# Fitting a minibinder to a bacterial isochorismatase-like protein

An arginine on a helix, with a second arginine beside it and an aspartate one turn further on, was the most distinctive residue of this site on a bacterial isochorismatase-like domain-containing protein. Earlier turns of the helix presented alanines and a valine, and a nearby loop carried a methionine and a glutamate. All structures and binding changes described here were computed, and none was checked by experiment.

Target sequence: MNFGVDKVRAAVVAIDLHRGHLDMEVATMPAAPDVAARVVATNRRLFDWCRSQAIPVVHLVTHYRDVEEIRVNAFWRTRAEDPNNPRKNVLKHNLTGMPGCTIMPGLHDAARDWVVDTKKRYNCFTATDLDFLLRSHGINTLIVTGVNTNSCVLSTVTAACSLDYAVLVPSDCVDTMDAPALHDAALLCIRTAFGFVMTSDEVMALAELTT

Starting sequence of the 74-residue binder: RKLPTNLTKDELRDAIADASAAVEEEVDADLVVIYKIEDDGDVEMHVAAIADDVGMTDDELRDRIFEILEERYG

Predicted starting complex, target first:
């Protein structure tokens, strides 16, 4: 398949697969539990395969030094002040030292994977060294996974496209805490203008990724 | 689901891990088990197999974990 690059040099960009979204015992911003179980399972299967093909996995972890890093966002302040907001715990989300900052069990290989834990906003490139990390290792193609499809995933995909990366989105390795229609709409936006949407089985069948 | 329990929350977490590992052996596959333990001891559990096809649905895997919890800790 043609992704617009001469030789595919891929990395996984795994977005926010941490306990703050996916562990019902500690999550401040929880996905639905069945969504969490499925997205962790599909990502683990994909990561195990990617590592076997020498495709690096980069974990993006939202992490705040203090509440001021959250509260400075004008829109998020309005959501935190709304008693009917389903994200009522936003001011407690992934603060330093909280268990939510930990990547879900089974997803992180400390010997092989990279971690970028300076993500403060939706787009994984904003105010992080992700672009430097990827370019310094010759990466030209991103396999983008994680949560939420319609916010952190979508915004990262649009930024990656604007930075001239080829982008693959395994549709079964992304999901959202929001309405299912927003997941579908985000994938439609992606396949229309920003990247290639396929299943993880289709990704793992690509000859361009096999070593 | 309300479990047969005089277990603390930590003991219940250990019991869930034990029962999950037993089901992993039965189906020869790793499982993702997402749960929440309420203050009254109720457990909500959701399961997904890592492998493509383990011969059981997610709900059947969950129910099997609860069966083992009752057998070993009930």
């Amino acid at each position: 398949m043609n992704f617009g690059v001469d030789k595919v040099r891929a990395a996984v960009v795994a977005i926010d697969l941490h306990r703050g979204h996916l562990d019902m015992e500690v999550a401040t911003m929880p996905a639905a539990p069945d969504v969490a179980a499925r997205v962790v399972a599909t990502n683990r299967r994909l990561f195990d395969w990617c590592r076997s093909q020498a495709i690096p996995v980069v974990h993006l972890v939202t992490h705040y030094r203090d509440v001021e890093e959250i509260r400075v966002n004008a829109f998020w302040r309005t959501r935190a002040e709304d008693p009917n907001n389903p994200r009522k715990n936003v001011l407690k989300h992934n603060l330093t030292g909280m268990p939510g900052c930990t990547i879900m069990p089974g997803l992180h290989d400390a010997a092989r994977d990279w971690v970028v834990d300076t993500k403060k906003r939706y787009n994984c490139f904003t105010a992080t060294d992700l672009d430097f990390l990827l370019r310094s290792h010759g990466i030209n193609t991103l396999i983008v996974t994680g949560v939420n499809t319609n916010s952190c995933v979508l915004s990262t995909v649009t930024a990656a496209c604007s930075l001239d990366y080829a982008v693959l989105v395994p549709s079964d390795c992304v999901d959202t805490m929001d309405a299912p229609a927003l997941h579908d709409a985000a994938l439609l936006c992606i396949r229309t203008a920003f990247g290639f949407v396929m299943t993880s089985d289709e990704v793992m069948a690509l000859a361009e990724l096999t070593t | 689901r309300k479990l047969p329990t005089n277990l603390t929350k930590d003991e219940l977490r250990d019991a869930i891990a034990d029962a999950s590992a037993a089901v992993e052996e039965e189906v020869d596959a790793d499982l993702v088990v997402i749960y929440k333990i309420e203050d009254d001891g109720d457990v909500e559990m959701h399961v997904a197999a890592i492998a493509d096809d383990v011969g059981m649905t997610d709900d059947e895997l969950r129910d099997r974990i609860f069966e083992i919890l009752e057998e070993r800790y009930g």

The binder met the site mainly through two strands and their adjoining loops. Its Val32, Ile34, His46, Ala48 and Ile50 lay along the target's helical surface, while its Asp30 and Asp52 paired with target Arg44 and Arg45, respectively. Binder Arg13, Tyr35 and Ile37 engaged target Glu25. Each trial mutated the current lead, initially this starting design, and was compared with it.

## Trial 1: D30H

Due to D30H, the predicted interaction was severely undermined. Asp30, in a binder loop, had formed a salt bridge with target Arg44, and with histidine in its place no reliable binding pose emerged. A largely neutral imidazole cannot replace a carboxylate's charge, which suggested that the starting design depended on this ion pair. The mutation was set aside.

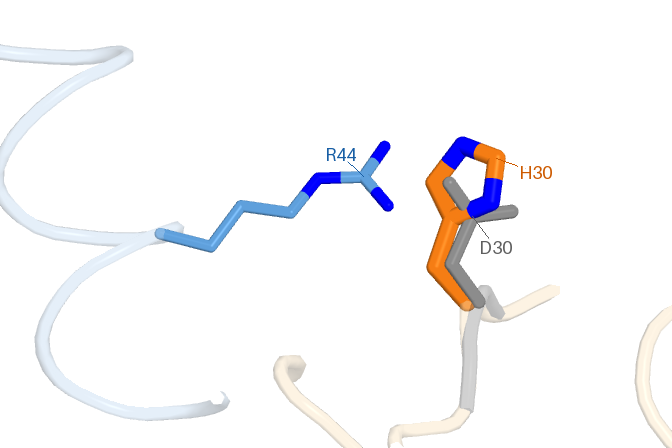
D30H laid onto the earlier pose near target Arg44, with the old side chain in gray, the new one in orange and target residues in blue. Only one of the repeated predictions is pictured each time, with dashes for its possible hydrogen bonds; the description keeps to bonds found in a majority of the models.

## Trial 2: D30F and H46M

Following D30F and H46M, the modelled complex showed greatly impaired binding. Phenylalanine removed the same charge opposite target Arg44, while methionine replaced the second-strand histidine that had rested on target Pro33 and Asp34. The binder again could not be placed with confidence. Losing the salt bridge might have been enough, so the effect of Met46 remained unknown. Neither mutation was kept.

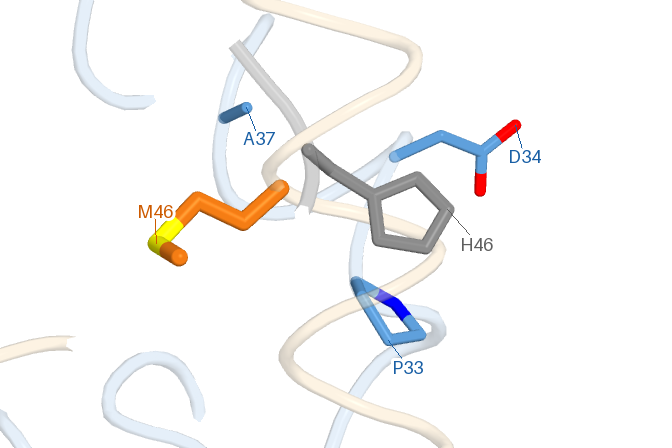
H46M laid onto the earlier pose, with target Pro33, Asp34 and Ala37.

## Trial 3: I37Q

With I37Q, the binder was expected to bind the target far worse. Ile37, on the first strand, had made a backbone hydrogen bond to target Glu25, and the variant had no convincing pose. Glutamine has the same backbone groups, so the contact alone did not explain the loss. A hydrophobic side chain may have been needed to hold the strand in position, and isoleucine stayed.

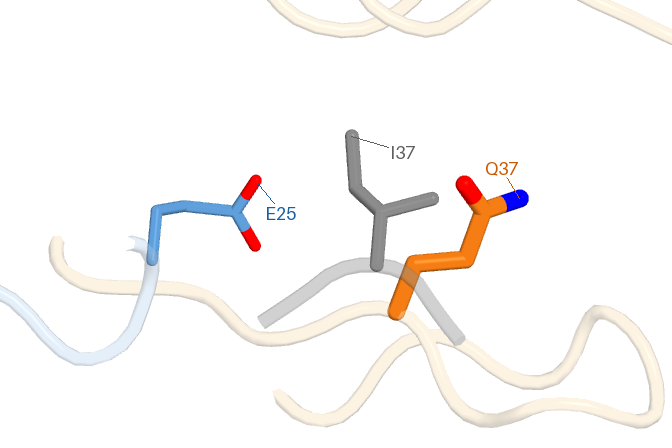
I37Q laid onto the earlier pose beside target Glu25.

## Trial 4: I50A

Predicted binding after I50A was stronger. Ile50, in the loop after the binder's second strand, had packed against target Ala41, Arg44 and Arg45, and alanine kept only Ala41 and Arg44. Elsewhere, binder Lys36 and Glu44 gained contact with target Met24, while binder His46 stopped packing on target Asp34. These distant changes suggested that removing bulk let the binder settle differently against the helix. The variant became the current lead.

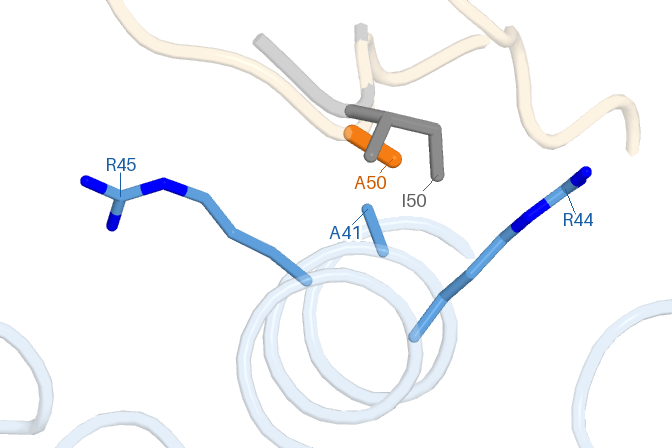
I50A with target Ala41, Arg44 and Arg45.

## Trial 5: V32G and I34V

Two truncations in the binder's first strand, V32G and I34V, greatly strengthened computed binding to the target. Val32 had sat on target Ala37, Val40 and Ala41, which glycine only grazed. Val34, though shorter than isoleucine, kept target Met24 and Ala37 and also reached Pro33 and Ala36.

Target Arg44 acquired a salt bridge from binder Glu24 and a hydrogen bond from the backbone of binder Leu31. Binder Ala50 shifted from target Arg44 to Arg45, and binder Asp52 no longer lay near the like charge of target Asp201. A plausible reading was that smaller side chains let the strand draw close to an alanine-rich surface with little room to receive them. This trial could not divide the credit, and both mutations entered the current lead.

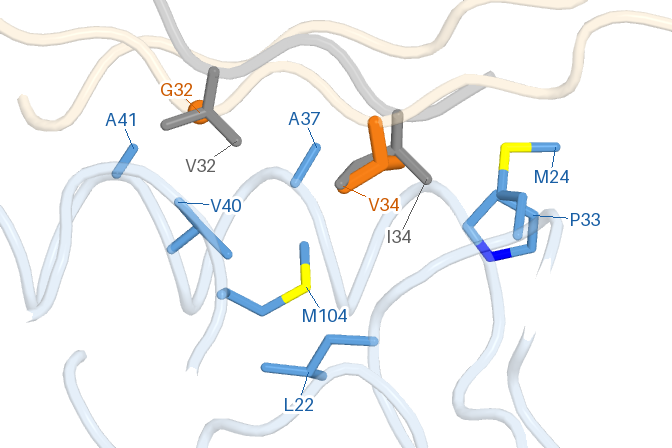
V32G and I34V, with target residues including Met24, Pro33, Ala37, Val40 and Ala41.

## Trial 6: H46Y

With H46Y, the predicted interaction was essentially undisturbed. In the current lead, His46 packed on target Met24 and Pro33 and hydrogen-bonded to target Asp34. Tyrosine lay against the same residues without the hydrogen bond, and binder Asp30 lost its packing and salt bridge with target Arg44. Either ring apparently covered this patch adequately, and the Asp30 ion pair seemed less critical than before. Histidine was retained.

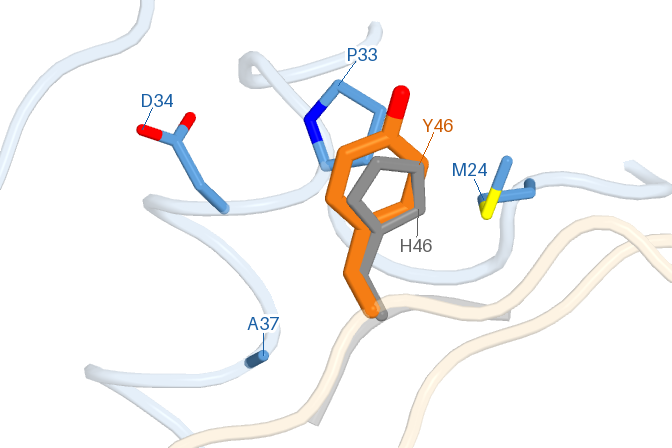
H46Y with target Met24, Pro33, Asp34 and Ala37.

## Trial 7: K36Q and I37L

Following K36Q and I37L, the complex showed about the same computed binding. On the first strand, Gln36 packed against target Met24 and Glu25 as lysine had, and Leu37 preserved the backbone hydrogen bond to Glu25. The lysine's charge therefore seemed dispensable. Leucine's tolerance at position 37, where glutamine had fared badly in the starting design, fitted a need for hydrophobic character. The pair was not carried forward.

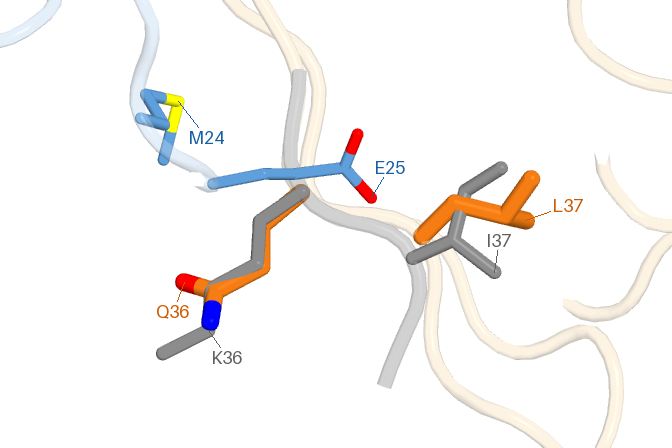
K36Q and I37L beside target Met24 and Glu25.

## Trial 8: Y35F

Carrying Y35F, the binder was predicted to bind about equally well. In the current lead, first-strand Tyr35 only brushed target Asp23, Met24 and Glu25, and phenylalanine remained in light contact with the latter two. The hydroxyl appeared to contribute little at this margin of the interface. The current lead kept its tyrosine.

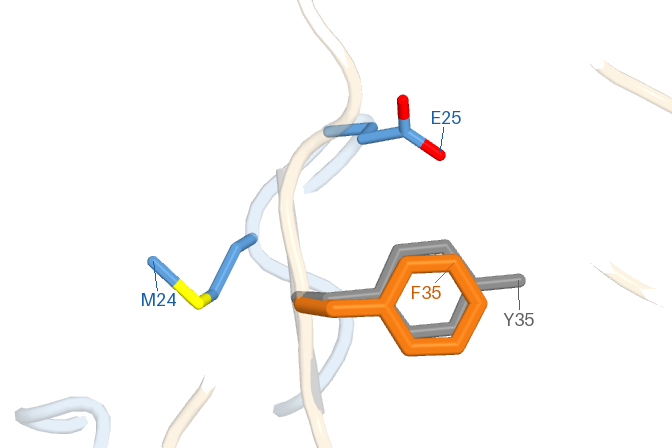
Y35F beside target Met24 and Glu25.

## Trial 9: E44K

Modelled binding after E44K was much the same. Binder Glu44, on the second strand, had packed against target Met24, whereas lysine scarcely reached it. That a charge reversal mattered so little suggested a peripheral position, consistent with a neighbour that was uncharged. The mutation was not adopted.

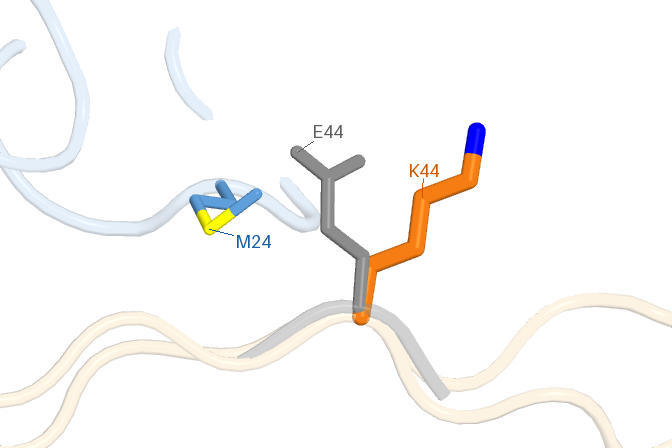
Binder mutation E44K next to target Met24.

## Trial 10: L31Y and Y35H

The first-strand pair L31Y and Y35H sharply weakened predicted binding to the target. Tyr31 retained the backbone hydrogen bond to target Arg44, and His35, like tyrosine, made only glancing contact with target Met24 and Glu25. Binder Asp30 stopped packing on Arg44, but that had been tolerated in trial 6, so the contacts did not account for the decline. Either mutation might have disturbed the binder's own packing, and both were discarded.

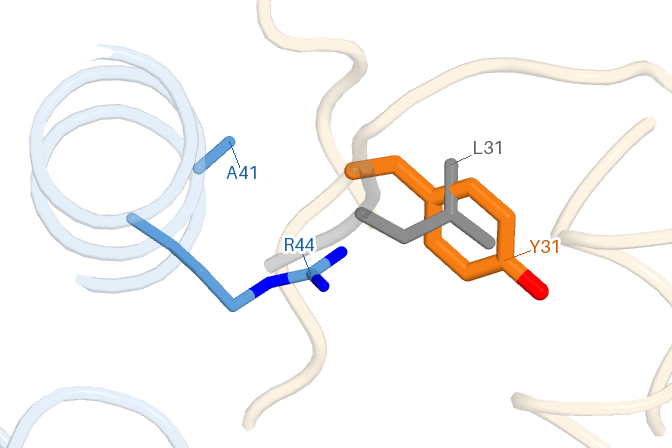
L31Y with target Ala41 and Arg44.

## Trial 11: G32A

Due to G32A, the computed interaction was undermined. The added methyl group packed on target Ala37, Val40 and Ala41, which glycine had hardly touched, but binder Val34 lost contact with target Pro33. The methyl probably acted as a spacer, holding the strand off the helix. This single mutation showed that glycine itself mattered in the current lead, and it was retained.

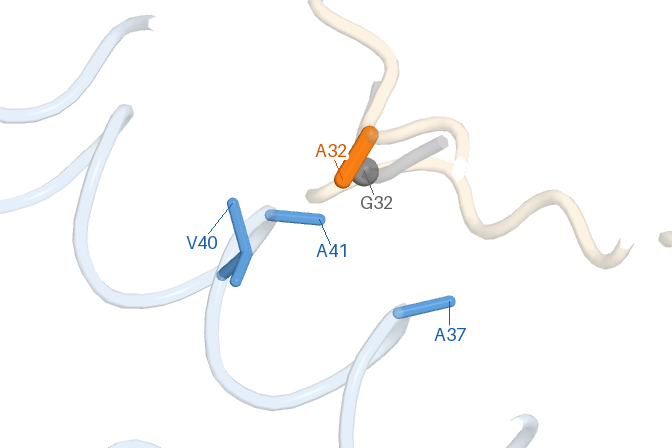
G32A facing target Ala37, Val40 and Ala41.

## Trial 12: A49F

Following A49F, the modelled complex showed markedly impaired binding. Ala49, on the binder's second strand, had lain lightly against target Ala41, and phenylalanine found no consistent partner on the target. The large ring may have distorted the binder or displaced it, although the contacts did not establish a cause. Alanine stayed.

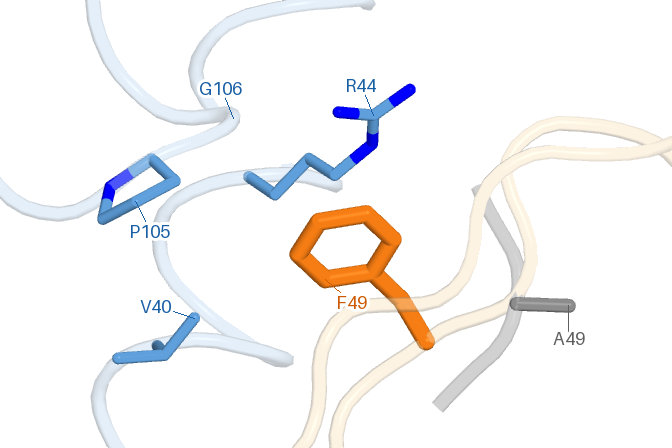
A49F, with the old binder laid onto the new pose, and target Val40, Arg44, Pro105 and Gly106.

## Trial 13: A48P

With A48P in place, the binder was expected to bind far worse. Binder Ala48 had packed on target Ala37 and Arg38 from the second strand, and the proline variant yielded no dependable pose. Proline lacks an amide hydrogen and restricts the backbone, so it probably disrupted the strand that presented this surface. The mutation was dropped.

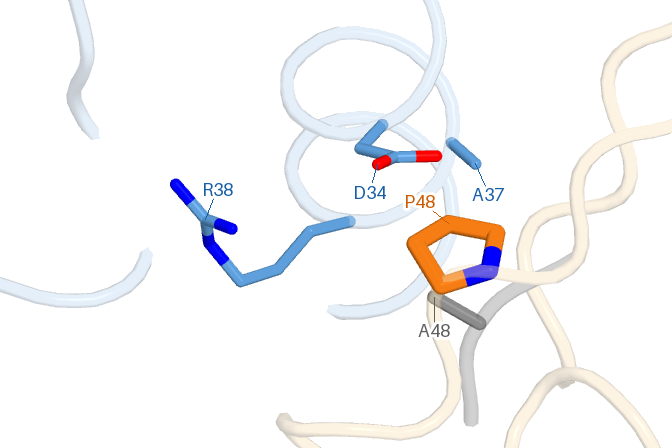
A48P laid onto the earlier pose, with target Asp34, Ala37 and Arg38.

## Trial 14: G32Y and I37K

Predicted binding after G32Y and I37K was much weaker. Tyrosine put a large ring where glycine had skimmed target Ala37, Val40 and Ala41, and lysine put a charge on the residue whose backbone bonded to target Glu25. No trustworthy pose was found. Crowding at position 32 and lost hydrophobicity at position 37 both fitted earlier trials, but could not be separated here. Neither mutation was kept.

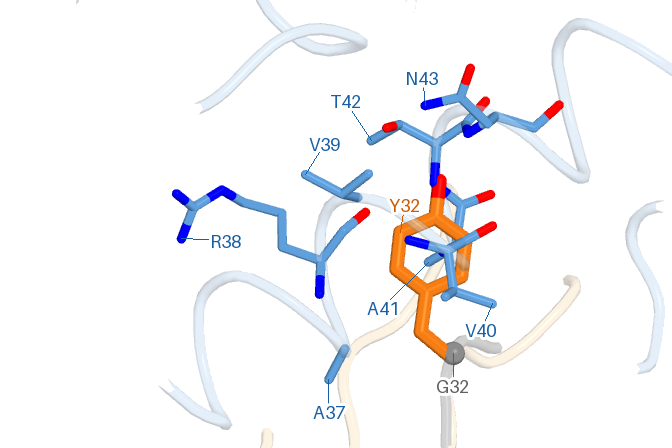
G32Y laid onto the earlier pose, with target residues Ala37 through Asn43.

## Trial 15: G32V and Y35W

Together, G32V and Y35W in the binder greatly weakened computed binding to the target. Val32 again packed on target Ala37, Val40 and Ala41, while Trp35 only skirted target Met24 and Glu25. Binder Glu24 and Leu31 lost their bonds to target Arg44, and binder Lys36 left target Met24.

Older features returned: binder His46 packed on target Asp34, binder Ala50 on target Arg44, and binder Asp52 approached target Asp201. This near reversal of trial 5 suggested that valine pushed the strand back out, although tryptophan could have contributed. The current lead was unchanged.

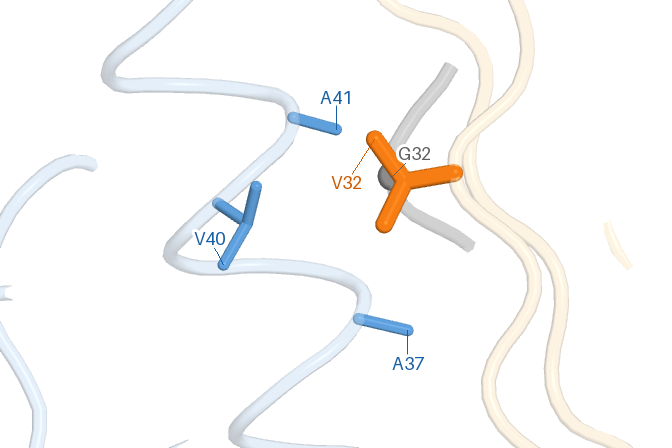
G32V facing target Ala37, Val40 and Ala41.

## Trial 16: D30H

Due to D30H, the predicted interaction was reinforced. In the current lead, Asp30 packed on target Arg44 and Arg45 and formed a salt bridge with Arg44, but also lay close to the negative charge of target Asp48. Histidine kept the packing, gave up the salt bridge and replaced the repulsion with a hydrogen bond to Asp48.

The same mutation had been severely damaging in trial 1. The likely difference was that binder Glu24 and Leu31 now also engaged Arg44, freeing position 30 to complement Asp48. The mutation was carried forward.

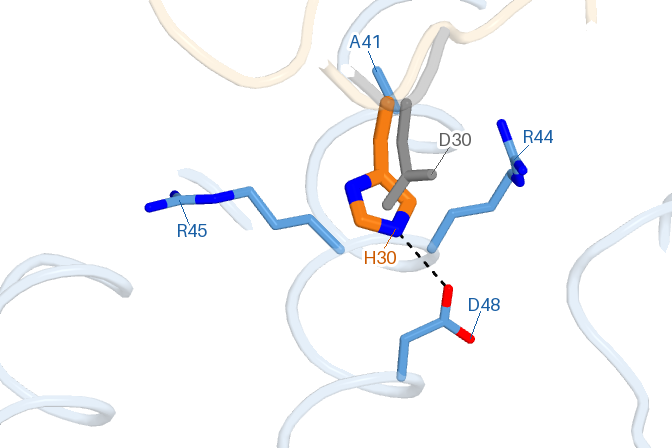
D30H with target Ala41, Arg44, Arg45 and Asp48.

## The resulting design

The best design combined D30H, V32G, I34V and I50A. It had a confidently modelled interface and was predicted to bind far better than the starting design.

Final sequence: RKLPTNLTKDELRDAIADASAAVEEEVDAHLGVVYKIEDDGDVEMHVAAAADDVGMTDDELRDRIFEILEERYG

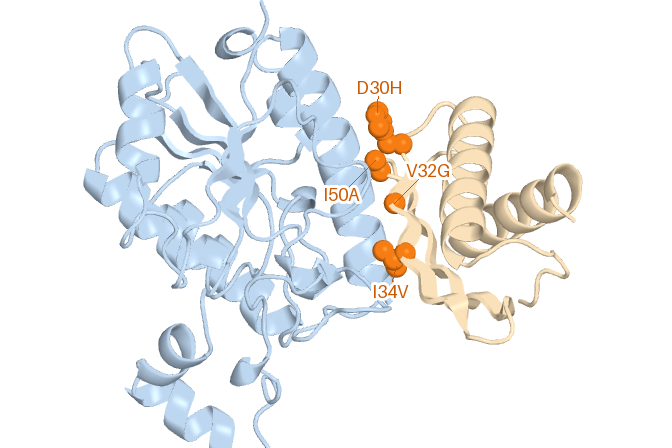
The whole final complex, with the target in pale blue, the binder in pale orange and side chains that differ from the start as orange spheres.

## What this target wants from a binder

The predictions favored small side chains against the target's helix: glycine at binder position 32 over Ala37, Val40 and Ala41, and alanine at position 50 over Ala41 and Arg45. Alanine also served at positions 48 and 49. Val34, introduced only alongside Gly32, spanned the target's nonpolar patch from Met24 to Ala37, and either histidine or tyrosine suited position 46 over target Pro33.

Around this close fit, the favored design met the target's charges with polar partners. Target Arg44 took binder Glu24 and the Leu31 backbone, and only with these in place was histidine favored at position 30, facing target Asp48. Target Arg38 took binder Asp52, Asp58 and the Ala49 backbone. Target Glu25 took binder Arg13 and the backbone of position 37, where isoleucine or leucine was suitable.

Binder positions 35, 36 and 44 tolerated phenylalanine, glutamine and lysine, respectively, without gain. The predictions argued against any side chain at position 32, a polar residue at 37, proline at 48, a large ring at 49, and removing the charge at 30 before target Arg44 had other polar partners.